The target is an HNH endonuclease from Enterococcus, or possibly one domain of it. The site is a mostly helical surface where positively charged side chains sit among aromatic and aliphatic ones.

The target sequence: MPIDSFYKSKRWIKKKNAILRRYQYECQESKRYGIRVKAEMVHHIYPRKEYPELAFVDWNLLPLTHKKHNMFHDRENDEIIGEGLYWQRKRQKEFERWKKDRESPPPFEI

The starting binder, a 114-residue nanobody: QVQLQESGGGLVQAGGSLRLSCAASGSITSIDSMGWYRQAPGKQREFVAISYLNKYSPAGSVKGRFTISRDNAKNTVYLQMNSLEPEDTAVYYCNVLQDDDEYWGQGTQVTVSA

The two are predicted to dock like this:
């Protein structure tokens, strides 16, 4: 598998390690079922390809095993599927707030 | 709080069909996702299907055989299980997400005999 240069960057490696440490190095999907398994990677809940501005945003980052991460993706349709949709819903409020903030300031902010 | 009640489980011969239902009640505001999971004896609980934002996504192992559907007026999710195999034998659990809170049902037993 070719390695995307983003995932080699020092900024990403530092963020990934911080996120892993915050979650005690536990796969968060497995934790839903009471299973403690070491996370192997950090998943972008809202994909980086579509949302590059969320690449380093903490609420968008989720420790997983590779097995669970693979189950979140439909490689044929390039979509988030299955349990990945659960996590998108769980972060939907943060996502909608982020979208509103990037459009323009509220009329009464100034 | 949200209460979940599964129904429709039972014993069925291989090749048969069952339809599971899960009704949500209690402090319902806006149910964001509903889904089905299962746990076979001696195995870890696994994902079966989810309904979220008008998307319906089955697990690969049941794709083409199981169909999830949702009745928002009744706050009920359904799992239509066709072409059942003995390997589908498990306790099936309903799962609901509302406002960051995850709720699980008590489960309904599905047993598929050869």
């Amino acid at each position: 598998m070719p390695i995307d240069s983003f995932y080699k960057s020092k900024r990403w490696i530092k963020k990934k390690n911080a996120i892993l440490r915050r979650y005690q190095y536990e796969c968060q999907e497995s934790k839903r079922y009471g299973i403690r398994v070491k996370a192997e990677m950090v998943h972008h809940i809202y994909p980086r390809k579509e949302y590059p501005e969320l690449a380093f945003v903490d609420w968008n980052l989720l420790p997983l095993t590779h097995k669970k991460h693979n189950m979140f993706h439909d490689r044929e349709n390039d979509e988030i599927i299955g349990e990945g949709l659960y996590w998108q819903r769980k972060r939907q409020k943060e996502f909608e707030r982020w979208k509103k903030d990037r459009e323009s300031p509220p009329p009464f902010e100034i | 709080q949200v209460q979940l009640q599964e129904s429709g489980g039972g014993l069925v011969q291989a090749g048969g069909s069952l339809r599971l239902s899960c009704a949500a009640s209690g402090s319902i505001t806006s149910i964001d996702s509903m889904g089905w999971y299962r746990q076979a004896p001696g195995k870890q609980r696994e994902f079966v299907a989810i309904s979220y934002l008008n998307k319906y996504s089955p697990a690969g192992s049941v794709k083409g055989r199981f169909t999830i559907s949702r009745d928002n007026a009744k706050n009920t999710v359904y799992l239509q299980m066709n072409s059942l195999e003995p390997e589908d034998t498990a306790v099936y659990y309903c799962n609901v997400l509302q406002d960051d809170d995850e709720y699980w049902g008590q489960g309904t037993q599905v047993t598929v005999s050869a």

The site takes in target residues E29, R32, Y33, M71, E83, L85, Y86, R89, K90, Q92 and K93 in helices, and I35, I81 and G82 in loops. Numbering runs sequentially along each chain, without an antibody scheme. Every structure and binding outcome here is computed, not measured.

Each candidate mutates the current lead and is compared with it. At first that is the starting nanobody, which the model cannot place reliably on the target.

The first candidate changes E to F at position 102, in CDR3, and is predicted to bind worse. An aromatic ring replaces a negative charge, but neither version has a trustworthy pose, so contacts cannot explain the result. The mutation is dropped.

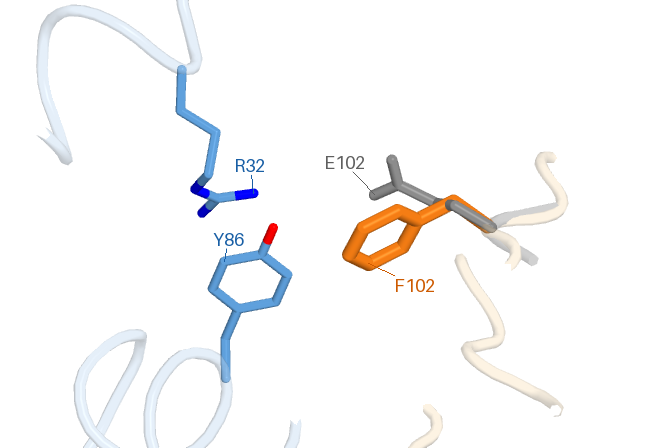
E to F at binder position 102 near target R32 and Y86, with the old binder laid onto the new pose, the old side chain gray, the new one orange and target residues blue. In every panel, a dashed line is a polar contact in that particular model; a bond that most other predictions lack is treated as absent in the text.

Next come D to W at position 32 in CDR1 and I to W at position 50 in CDR2. Predicted affinity decreases. The added bulk leaves the placement just as uncertain, and neither tryptophan is kept.

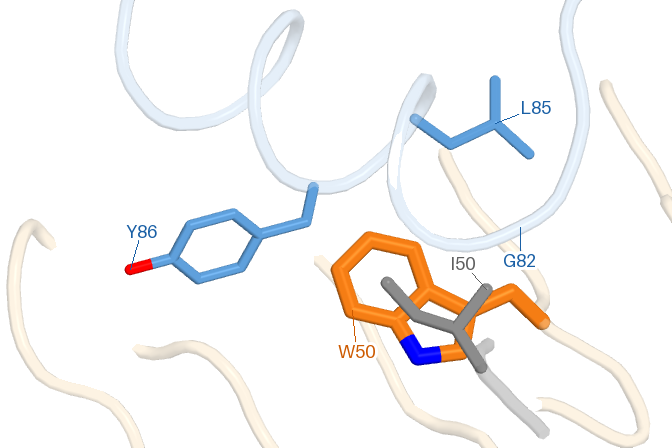
I to W at binder position 50, with target G82, L85 and Y86.

With M to A at position 34 in CDR1 and D to G at position 99 in CDR3, the modelled interaction gets much stronger. A well-defined pose appears, although A34 makes no lasting contact and G99 only grazes target R89. The benefit may be indirect: a smaller residue at 34 could change how CDR1 sits, and glycine could let CDR3 bend more freely. Neither mutation can be credited alone, and both enter the current lead.

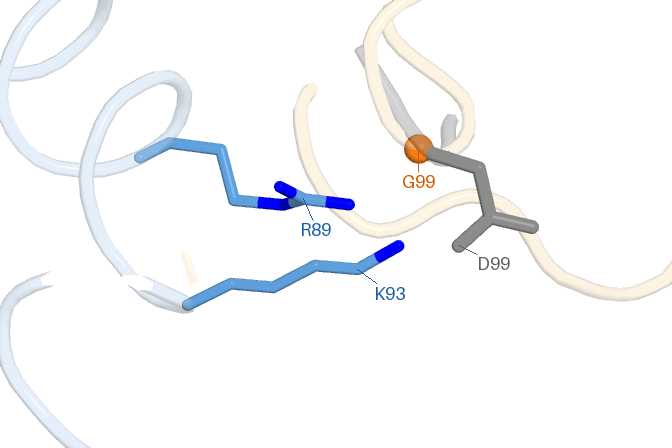
D to G at binder position 99, with target R89 and K93.

The following candidate combines D to T at position 32, I to L at 50, S to T at 57 and E to D at 102. It is expected to be a much weaker binder, and its pose becomes unreliable.

In the current lead, D32 forms a salt bridge with target R89, and I50 rests against target G82, L85 and Y86. Binder S57 hydrogen-bonds to the backbone of G82, while binder E102 pairs with target R32 and hydrogen-bonds to Y86. Even modest substitutions may be too much when they disturb all these places together. The set is discarded.

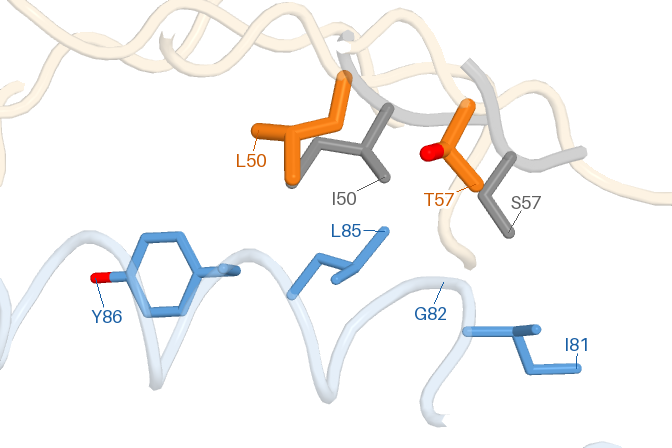
I to L at binder position 50 and S to T at 57, with target I81, G82, L85 and Y86.

Changing S to V at position 33, in CDR1, is predicted to be beneficial. Both side chains lie against target R89, and valine plausibly offers a better nonpolar surface for the hydrocarbon stretch of that arginine. The contacts alone do not explain the gain, since binder I50 loses touch with target L85 and binder Y52 with target Q88. V33 joins the current lead.

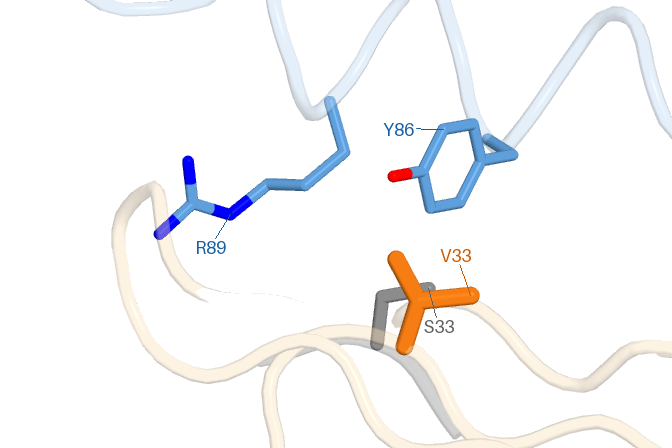
S to V at binder position 33, with target Y86 and R89.

Another candidate carries D to E at position 32, Y to K at 52, S to Y at 57 and G to A at 99. Predicted affinity decreases sharply. E32 preserves the salt bridge to target R89, but K52 keeps only the L85 contact of a tyrosine that also reached R89. Y57 trades the hydrogen bond to target G82 for packing against I81, G82 and L85.

There are gains too: the backbone of binder A99 hydrogen-bonds to R89, and binder D100 forms a salt bridge with target K93. These may not make up for the lost ring and hydrogen bond, or for a lysine placed near an arginine. Nothing is retained.

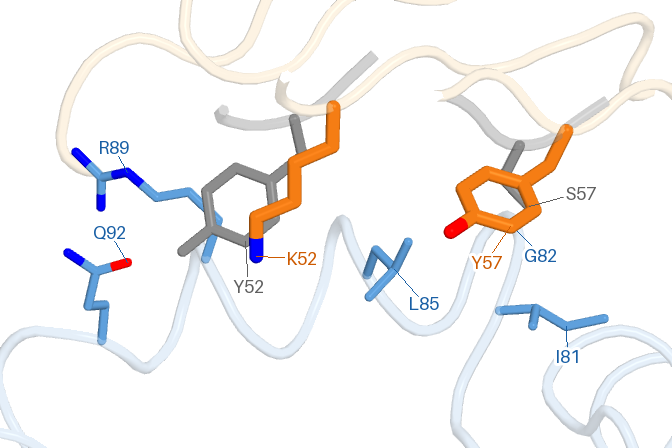
S to Y at binder position 57 and Y to K at 52, with target I81, G82, L85, R89 and Q92.

The modelled interaction gets weaker with D to T at position 32, V back to S at 33, Y to F at 52 and E to D at 102. S33, F52 and D102 keep the partners of the residues they replace. T32 still touches target R89, but a backbone hydrogen bond takes the place of the salt bridge. Losing that charge pair and undoing the valine are both plausible causes. The current lead stands.

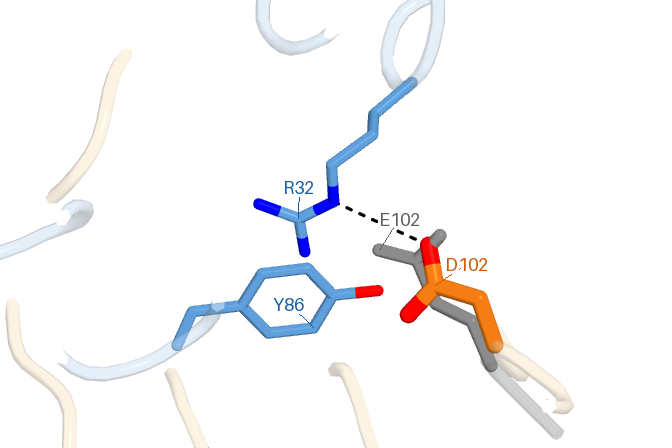
E to D at binder position 102, with target R32 and Y86.

P to A at position 58, in CDR2, is predicted to be neutral. Neither residue holds a contact with the target, and although binder I50 regains target L85, the result hardly moves. The mutation is not adopted here.

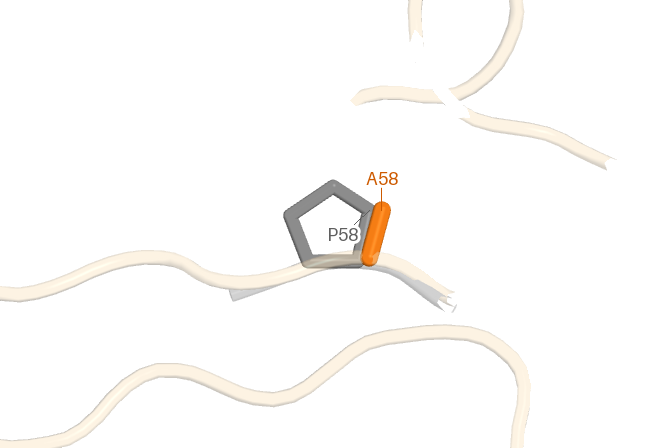
P to A at binder position 58, with no target residue close enough to be drawn.

In CDR3, L to F at position 97 together with Q to I at 98 gives a candidate that is predicted to bind worse. L97 fits against target Y86, R89 and K90, whereas F97 misses K90. I98 merely brushes R89, where the glutamine had no regular partner.

Elsewhere, binder N95 loses its hydrogen bond to target R32, and binder D100 its backbone hydrogen bond to target K90. Binder I50 shifts from target G82 toward L85, and binder Y52 picks up target Q88 and Q92. The new side chains may be nudging the nanobody out of register, and both are set aside.

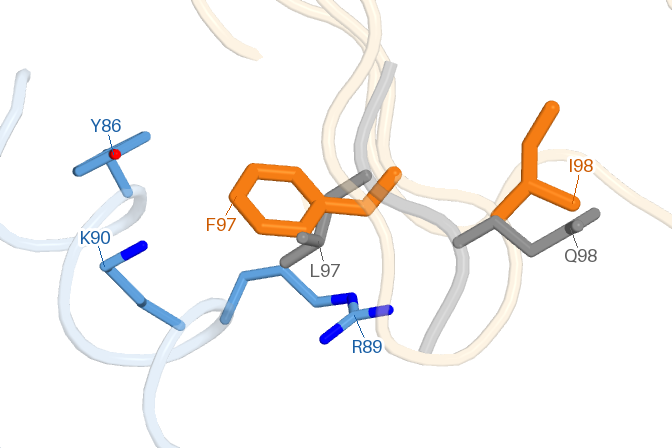
L to F at binder position 97 and Q to I at 98 near target Y86, R89 and K90, with the old binder laid onto the new pose.

The combination of V to I at position 33, Y to F at 52, D to G at 100 and E to D at 102 is predicted to be deleterious. I33 adds a contact with target Y86, while F52 loses target L85. G100 keeps the hydrogen bond to target K90, which needs only backbone, and D102 keeps the glutamate's partners. With so much preserved, the contacts offer no clear cause, and the current lead is unchanged.

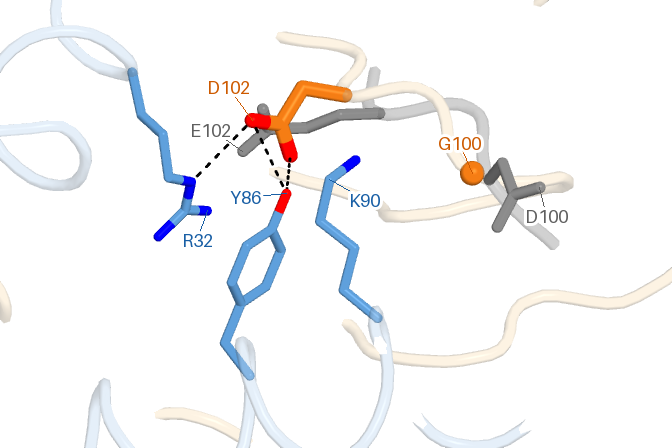
E to D at binder position 102 and D to G at 100, with target R32, Y86 and K90.

When L goes to Y at position 97 and E to Q at 102, the modelled interaction gets far weaker. No dependable pose remains. Glutamine cannot reproduce the glutamate's salt bridge with target R32, and tyrosine may be too large for the leucine's place among target Y86, R89 and K90. Either could be responsible, and neither is kept.

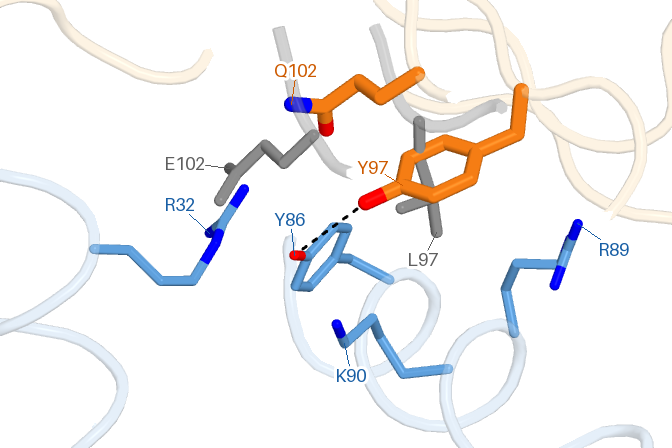
L to Y at binder position 97 and E to Q at 102, with target R32, Y86, R89 and K90.

A candidate with D to Y at position 32 and D to W at 100 is expected to be a weaker binder. W100 spreads across target R89, K90, Q92 and K93 while keeping the backbone hydrogen bond, and binder Y52 gains a hydrogen bond to Q92. Binder Y32, however, lies against R89 without a salt bridge. On this positive patch, extra surface seems a poor exchange for negative charge. The pair is dropped.

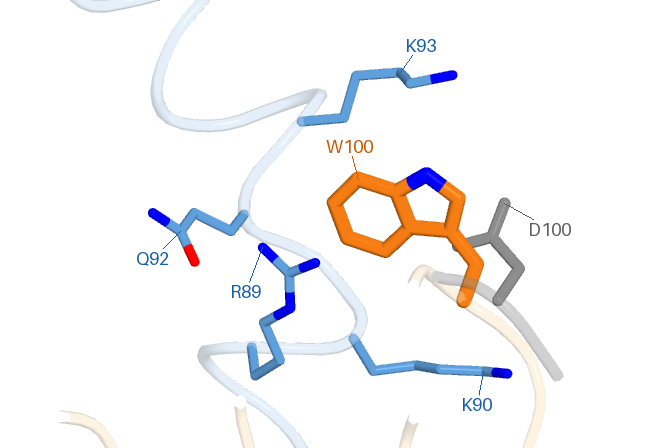
D to W at binder position 100, with target R89, K90, Q92 and K93.

Next are L to K at position 53, N to T at 54 and P to A at 58 in CDR2, with Q to S at 98 in CDR3. Predicted affinity increases. None of the old residues has a stable contact, and among the new ones only K53 comes within marginal reach of target Q92.

The gains appear elsewhere. Binder V33 now meets target Y86, framework Y37 meets target E83, and binder D100 forms a salt bridge with target K93. The mutations may help the loops settle, though their separate shares are unknown and A58 was neutral by itself earlier. All four pass into the current lead.

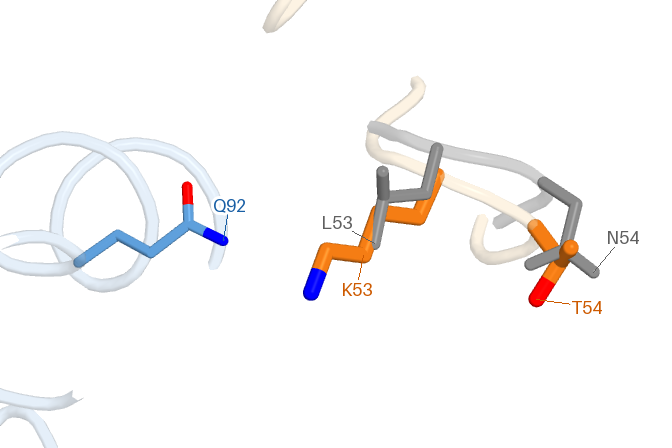
L to K at binder position 53 and N to T at 54, with target Q92.

The candidate with D to E at position 32, I to L at 50, L to D at 97 and G to Y at 99 is predicted to bind much worse. E32 holds its salt bridge and Y99, like the glycine, only skims target R89. D97 forms salt bridges with target R89 and K90, and binder D100 adds one with R89.

Yet target Y86 loses its packing with binder positions 33, 50 and 97, and binder Y37 parts from target E83. Added charge pairs apparently cannot replace the nonpolar cover around Y86. These mutations go no further.

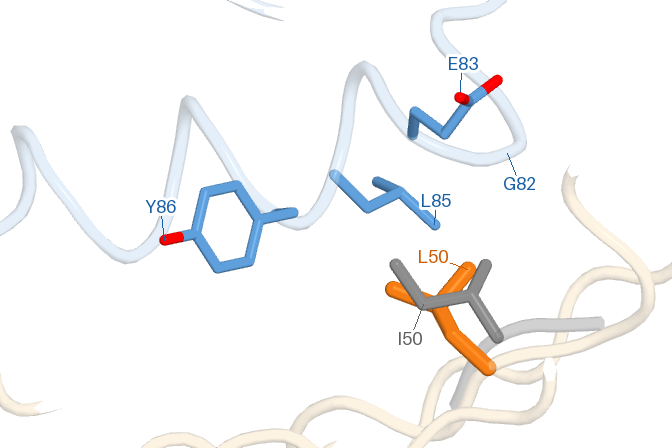
I to L at binder position 50, with target G82, E83, L85 and Y86.

V to K at position 33 with K to E at 53 is predicted to be strongly deleterious. The model can no longer settle on a pose. Position 53 had only a fleeting contact with target Q92, so suspicion falls on the lysine, which brings a positive charge to where valine nestled against target Y86 and R89. That remains an inference, and both are rejected.

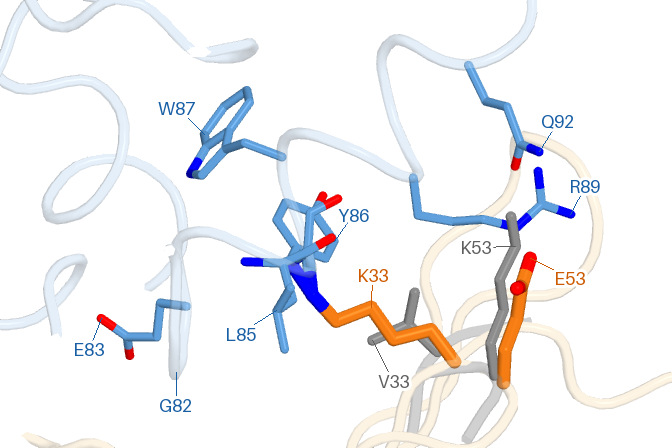
V to K at binder position 33 and K to E at 53, with target G82, E83, L85, Y86, W87, R89 and Q92.

With I to V at position 50 and N to Q at 95 in CDR3, predicted affinity decreases. The shorter V50 keeps target G82 but no longer reaches L85 or Y86. The longer Q95 gives up the hydrogen bond to target R32 and only grazes R32 and Y86, while binder E102 loses its hydrogen bond to Y86. Side-chain length seems to matter even when the chemistry is conserved, and the current lead stays.

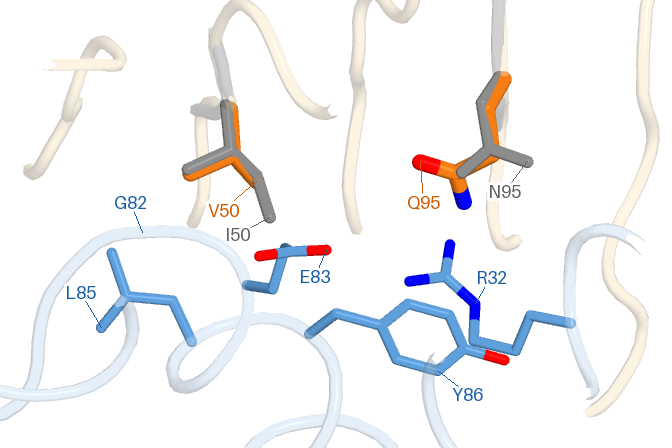
I to V at binder position 50 and N to Q at 95, with target R32, G82, E83, L85 and Y86.

D to I at position 32, made alone, is expected to give a far weaker binder. Isoleucine still lies against target R89 but cannot form the salt bridge, and neighboring binder V33 loses target Y86. This is the most direct evidence that the aspartate matters, probably through its charge, and D32 stays.

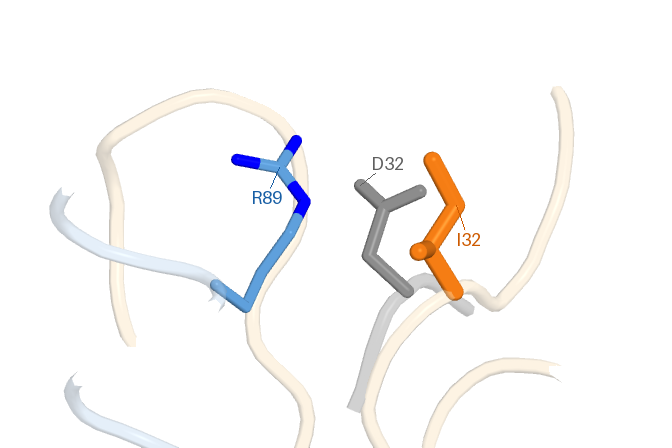
D to I at binder position 32, with target R89.

A further candidate makes D to Y at position 32, I to M at 50, Y to T at 52 and K to I at 55. The modelled interaction gets much weaker. Y32 swaps the salt bridge for glancing contacts with target R89 and K93, and M50 reaches target L85 but not G82 or Y86. T52 keeps R89 but loses L85, I55 loosens the lysine's contact with L85, and binder Y37 loses target E83. The interface thins broadly, so no one mutation can be blamed, and none is kept.

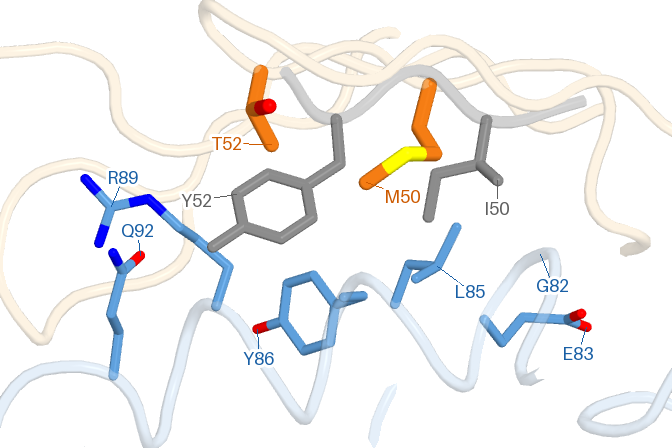
I to M at binder position 50 and Y to T at 52, with target G82, E83, L85, Y86, R89 and Q92.

The best design overall is therefore the current lead, carrying V33, A34, K53, T54, A58, S98 and G99. It has a confidently modelled interface and is predicted to bind far better than the start.

Its sequence: QVQLQESGGGLVQAGGSLRLSCAASGSITSIDVAGWYRQAPGKQREFVAISYKTKYSAAGSVKGRFTISRDNAKNTVYLQMNSLEPEDTAVYYCNVLSGDDEYWGQGTQVTVSA

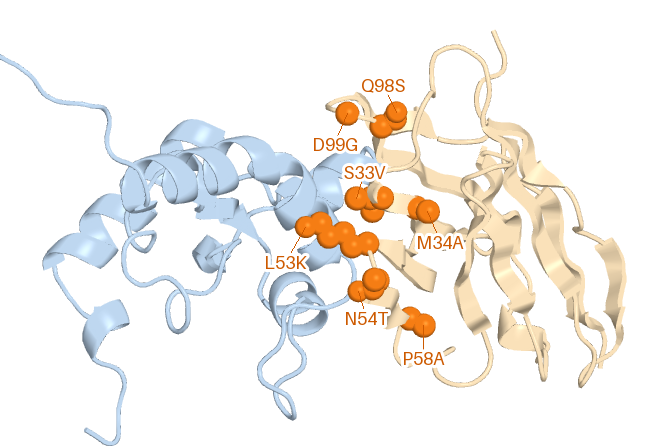
The whole final complex, with the target pale blue, the binder pale orange and side chains that differ from the start shown as orange spheres.

For this target, the predictions favor a nonpolar center bordered by well-placed acids. Binder V33, I50 and L97 cover target Y86, with V33 and L97 also lying along R89, while binder Y52 and K55 rest against target L85. At the border, binder D32 pairs with target R89, E102 with target R32, and D100 with target K93. The short polar side chains of binder N95 and S57 hydrogen-bond to target R32 and the G82 backbone, respectively.

The framework contributes too, though its contacts were never tested by mutation. Binder Y37, R45 and W104 gather around target Y33, and Y37 also hydrogen-bonds to target R32. Binder F47 meets target M71, G82 and E83, and binder Q44 meets target I35.

The evidence is cleanest for aspartate at binder position 32 and for valine over serine at 33, since most other mutations came in groups. Within that limit, the predictions favor keeping the acids, the isoleucine at 50 and the leucine at 97, with small residues at 34 and 99. They argue against putting charge or large rings into the aliphatic center, and against assuming that a similar side chain or a larger contact surface will serve as well.